Q: The target is Glyoxalase domain-containing protein 5.

Target sequence: MTHSGITIKRLDHLVLTVADVAKTVQFYTNVLGMEEVTFKSTRKALKFGEQKINLHEAGKEFEPKANVPTPGSADICLIAHNHSIEDIINYLKACGVSIEEGPVERTGALGAIQSVYFRDPDKNLIEVSIY

Starting binder: GLSPEEEGELAKREKAVAENVRIALQRAKNLVEIYGALKGSPADKRRRLAKFLLILLRNGKRAVRKRAPDSPEAKKALADLSAYIKKALQ

Predicted starting complex, target first:
Amino acid sequence: MTHSGITIKRLDHLVLTVADVAKTVQFYTNVLGMEEVTFKSTRKALKFGEQKINLHEAGKEFEPKANVPTPGSADICLIAHNHSIEDIINYLKACGVSIEEGPVERTGALGAIQSVYFRDPDKNLIEVSIY
Amino acid sequence: GLSPEEEGELAKREKAVAENVRIALQRAKNLVEIYGALKGSPADKRRRLAKFLLILLRNGKRAVRKRAPDSPEAKKALADLSAYIKKALQ
Repeated sequence: MTHSGITIKRLDHLVLTVADVAKTVQFYTNVLGMEEVTFKSTRKALKFGEQKINLHEAGKEFEPKANVPTPGSADICLIAHNHSIEDIINYLKACGVSIEEGPVERTGALGAIQSVYFRDPDKNLIEVSIY
Repeated sequence: GLSPEEEGELAKREKAVAENVRIALQRAKNLVEIYGALKGSPADKRRRLAKFLLILLRNGKRAVRKRAPDSPEAKKALADLSAYIKKALQ
């Protein structure tokens, strides 16, 4: 159990600082099936499941922001479902995405996962995994 | 009627939808090639391929219906995707 007076339920969202918002949106929507969302009239996000990734353009970040907002600094793992890891790899190849590593076994938050690694437009490390 | 600004935004959206459907067609073609080259049971490979192709078609239909229902360009891109997938799954 925890000594804290608060309980965190889940990650709601994170922010990526990116060199080119349109390229990032195209990649995540067309390769990973995320939904493009516009909020506060001009801000872009990528929605999936019950989470989202908010996007800041490098040099034009909205306040408050990360202390050192840097394109390419992220390393994230996304859990996919309804496909084998082999089929995920085949789909990524069909999208023209280069596989950096995988299939490999890793340890996820709920136990063992099978993973494939690749890069997004800013070279952020993207891991897609299945339980 | 739409204002000139609204017409411009609609045209940009319709062009983007058509382009995304054309990307889906190219992905469908790549998947057919990849699964055709895989070793293993022909029936299993066909089932796995069909799963992806039907998802691409469903998503393309939804995108045109919701975001570009009156675009001849988007409708043609969708017809091309549909025809390709139908032939590939015969």

All structures and binding outcomes here are computed, with no measurement behind them.

The first mutant combines I34R and I55K. Binder I34 rests against target N90, K93 and A94, while I55 grazes target H83. What happens?

A: It ranks far lower, with no reliable bound arrangement. Charges may suit these hydrophobic positions poorly, with arginine perhaps repelled by target K93, but either change could be responsible.

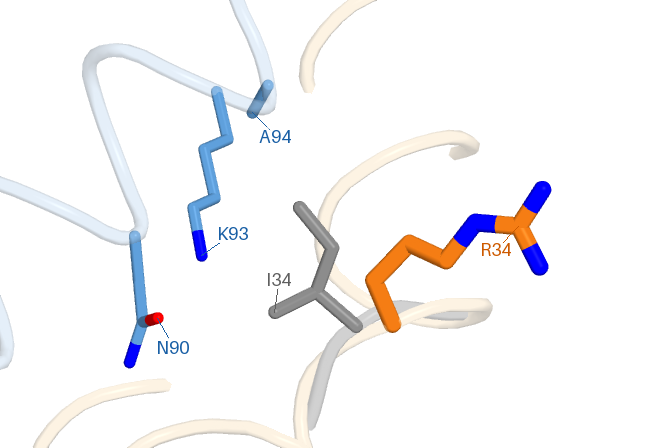
I34R overlaid on the earlier design's pose near target N90, K93 and A94, with the old side chain gray, the new one orange and target residues blue. These views use one predicted model apiece and draw its polar contacts as dashes; a bond that most other predictions lack is treated as absent in the text.

Q: What about L38Q with N59R? Binder L38 only brushes target N90, and N59 has no steady partner.

A: The modelled interaction gets stronger, and both changes carry forward. Q38 hydrogen-bonds to target N90, while R59 reaches the backbone of target T29 and G33. Either new polar link could explain the gain.

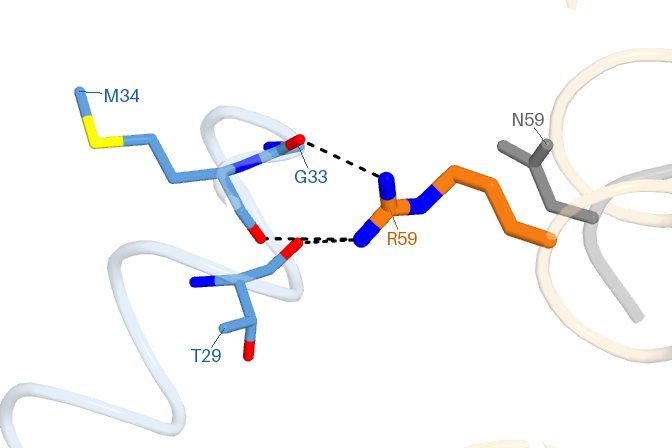
N59R with target T29, G33 and M34.

Q: And I85V, in the binder's third helix, where isoleucine makes no lasting target contact?

A: The ranking holds about level, so I85 stays. Valine also sits clear of the target.

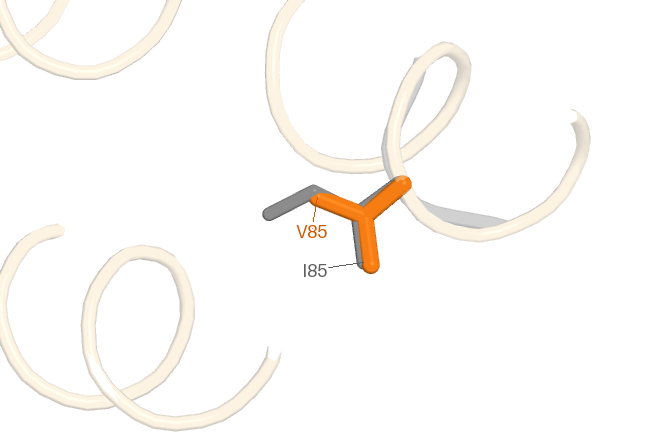
I85V, with no target residue near enough to draw.

Q: How do L31M and R62D fare together? Binder L31 packs against target Y91 and A94, and R62 lightly touches target E35.

A: This mutant is expected to be a much weaker binder and is dropped. M31 keeps the same partners, while D62 has none. Aspartate may be repelled by target E35, or methionine may fit less well.

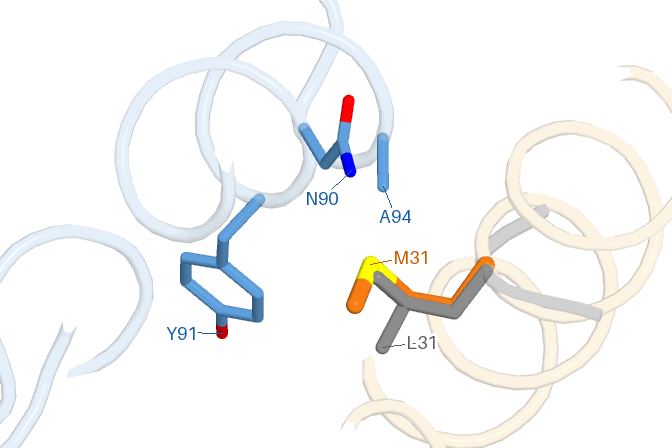
L31M with target N90, Y91 and A94.

Q: Binder K87 has no steady contact with the target. What does K87R do?

A: It ranks about the same and is not kept. Arginine preserves the charge and likewise finds no partner.

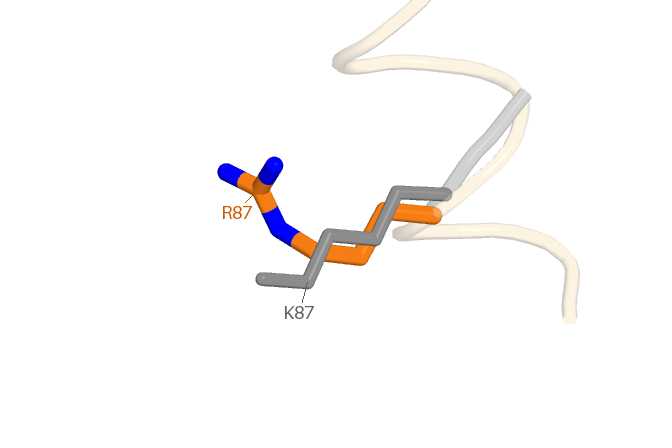
K87R, with no target residue within drawing range.

Q: Next come Y35S and R48Q. Binder Y35 hydrogen-bonds to target D87 and N90 and packs against N90; R48 forms salt bridges with target E86 and D87.

A: The pair ranks far below the best design so far, and no dependable complex emerges. Serine lacks tyrosine's reach and glutamine lacks arginine's charge, though this mutant cannot separate those losses.

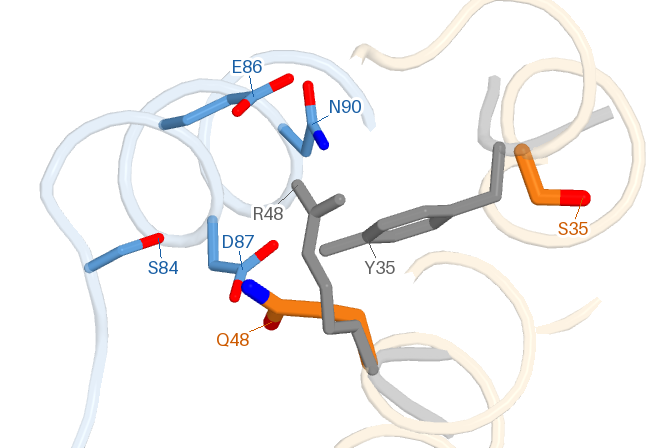
R48Q and Y35S overlaid on the earlier design's pose, with target S84, E86, D87 and N90.

Q: What of R27F with L31G? Binder R27 lies against target N30 and C95 and hydrogen-bonds to the backbone of N30, while L31 covers target Y91 and A94.

A: The modelled interaction gets weaker, so neither is kept. F27 packs against target N30, V31 and C95, but G31 hardly reaches A94, and binder Y35 loses both hydrogen bonds. Glycine plausibly leaves a cavity and loosens the helix, though its effect is not isolated.

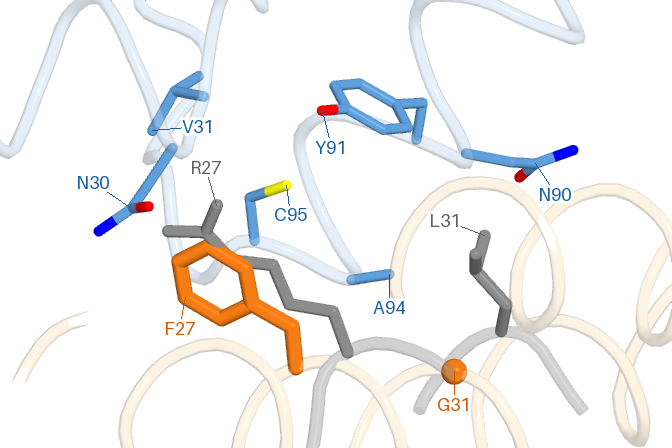
R27F and L31G with target N30, V31, N90, Y91, A94 and C95.

Q: And Y35H alone, replacing the tyrosine that bonds to target D87 and N90?

A: It ranks far lower, with no convincing docked position. Histidine also has a polar ring, but is probably too short to stand in for tyrosine's hydroxyl. Y35 stays.

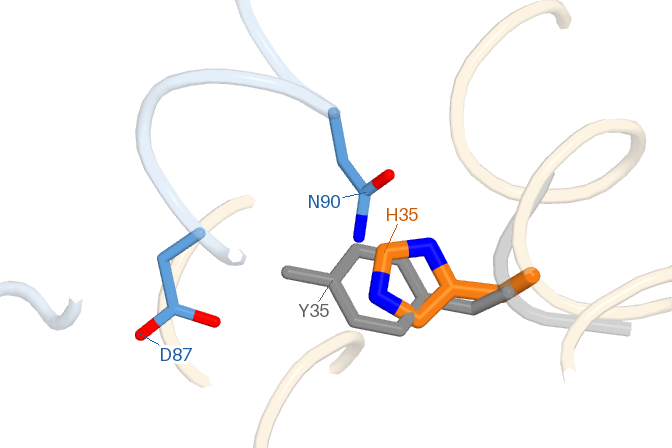
Y35H with target D87 and N90.

Q: What does R27Y do alone, at the arginine touching target N30 and C95?

A: This mutant is expected to be a much stronger binder and becomes the best design so far. Y27 packs against the same residues, without the backbone hydrogen bond. Binder I23 now meets target Q26 and N30, and R59 hydrogen-bonds to target Y91. An uncharged side chain may let the helices settle better against this partly hydrophobic patch.

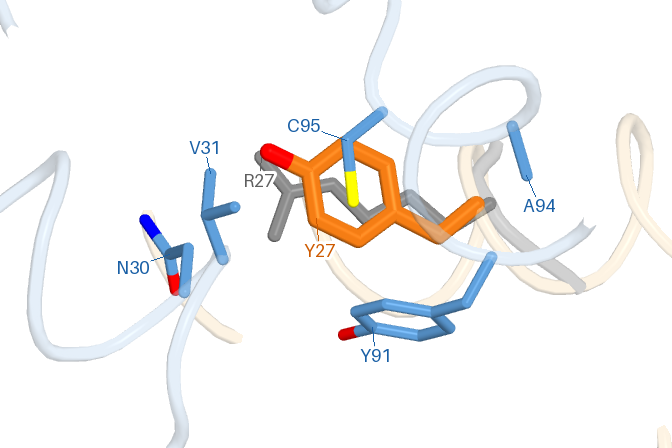
R27Y with target N30, V31, Y91, A94 and C95.

Q: How about N20S with Y27T? Binder N20 hydrogen-bonds to target N30, and Y27 leans on target N30 and C95.

A: The ranking barely moves, and neither is adopted. S20 only skims target Q26 and N30, while T27 packs against target Y91 and A94. Apparently neither the N20 bond nor a ring at 27 is essential.

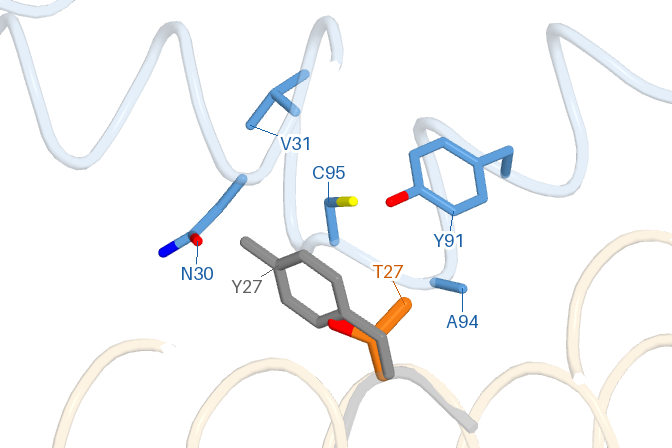
Y27T with target N30, V31, Y91, A94 and C95.

Q: Now Y27I and R46K. Binder Y27 contacts target N30 and C95, while R46 has no regular partner.

A: The modelled interaction is about as strong, so the design stays as it is. I27 meets target Y91 and C95, K46 remains unpaired, and binder R59 loses its bond to Y91. Isoleucine seems another workable uncharged option.

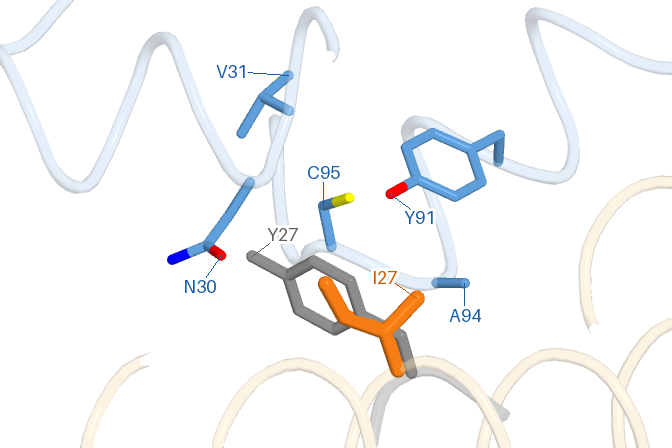
Y27I with target N30, V31, Y91, A94 and C95.

Q: Does K66I matter, given that this binder lysine makes no sustained target contact?

A: It ranks about level and is set aside. Isoleucine makes no steady contact either, so its hydrophobic surface probably goes unused.

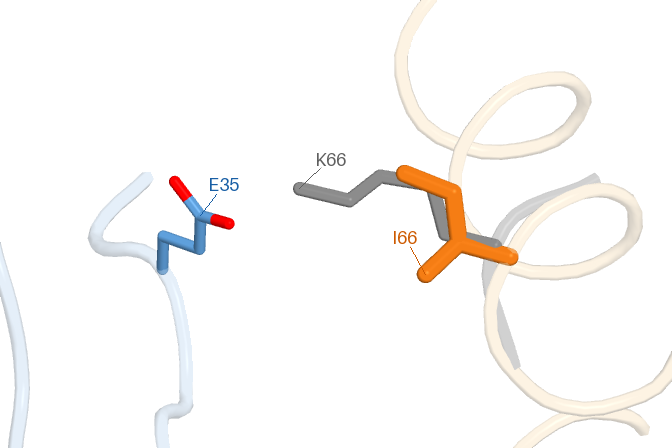
K66I with target E35.

Q: What if Y27I comes with F52V? Binder Y27 sits against target N30 and C95, and F52 against target H83, D87 and Y91.

A: Predicted binding is essentially unchanged, and neither carries forward. V52 retains only target Y91, while I27 touches Y91, A94 and C95. Binder N20 and R59 lose hydrogen bonds, and R67 gains packing against target E36. The new contacts may offset the losses.

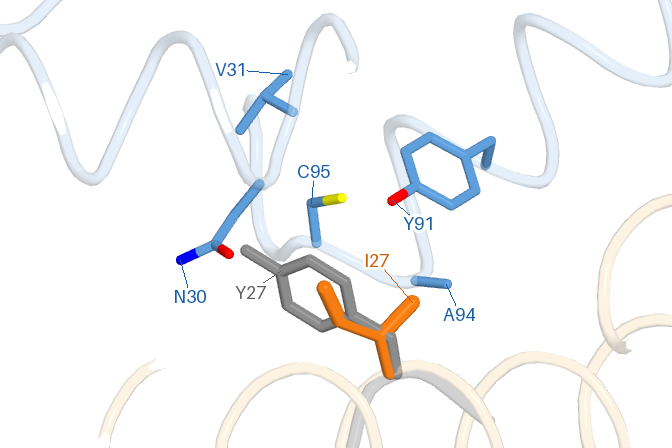
Y27I in this mutant, with target N30, V31, Y91, A94 and C95.

Q: And R48P, at the binder arginine paired with target E86 and D87?

A: The rank is much the same, and R48 stays. Proline packs against D87 without any salt bridge. Those bridges therefore seem dispensable, which points toward Y35S as the likelier problem in the earlier pair.

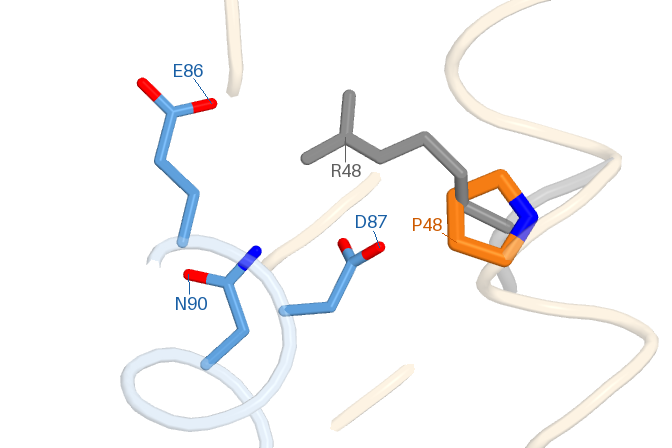
R48P with target E86, D87 and N90.

Q: Binder R62 now forms a salt bridge with target E35. What follows from R62H?

A: There is little change in the modelled interaction, so R62 remains. Histidine has no steady partner, and binder R59 loses its bond to target Y91. The bridge probably contributes little, although losing a positive charge differs from adding a negative one, as R62D does.

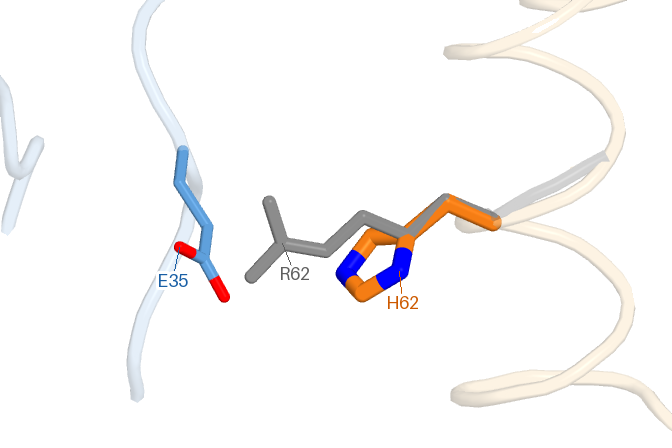
R62H with target E35.

Q: What about Y35T with R67K? Binder Y35 bonds to target D87 and N90; R67 pairs with target E36 and lies near the like-charged target K44.

A: The mutant ranks far lower and is discarded. K67 keeps the salt bridge, but T35 has no steady contact, and binder I23, K51 and R59 each lose one. Given the result for Y35H alone, losing tyrosine is the likely cause.

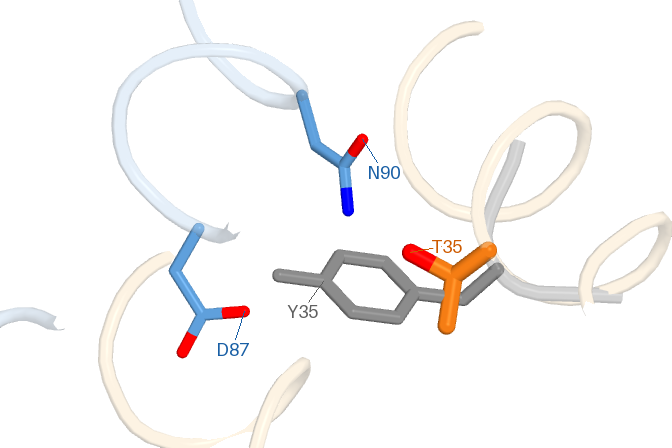
Y35T with target D87 and N90.

Q: Which design comes out best overall?

A: The one carrying R27Y, L38Q and N59R. It ranks far higher than the start and has a confidently predicted interface.

Final binder: GLSPEEEGELAKREKAVAENVRIALQYAKNLVEIYGAQKGSPADKRRRLAKFLLILLRRGKRAVRKRAPDSPEAKKALADLSAYIKKALQ

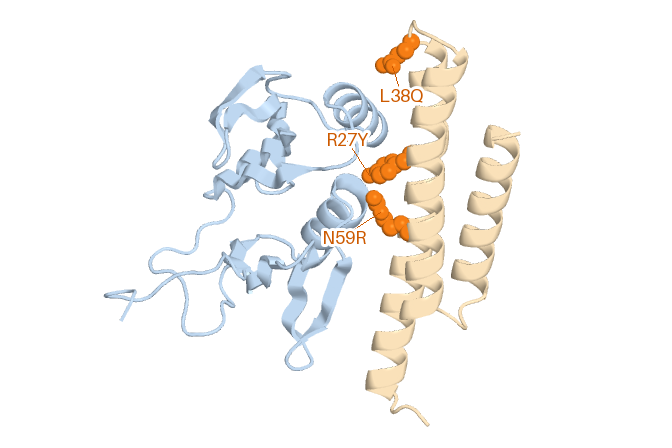
The whole final complex, with the target pale blue, the binder pale orange and side chains that differ from the start as orange spheres.

Q: What does this target want from a binder?

A: The predictions favor tyrosine at binder position 35, reaching target D87 and N90; every mutant replacing it ranks far lower. They favor an uncharged residue at 27, near target Y91 and C95, where tyrosine, isoleucine and threonine all appear to serve. Leucine at 31 and isoleucine at 34 cover the patch around target A94 and look worth keeping, though the evidence comes from paired changes. Q38 and R59 are favored together, offering hydrogen bonds to target N90 and Y91.

Binder positions 20 and 52 appear to tolerate smaller side chains, and the salt bridges from 48 and 62 each seem optional. Besides replacing Y35, the predictions caution against glycine or methionine at 31, positive charges at 34 and 55, and an acid at 62 near target E35, though none of these is tested alone.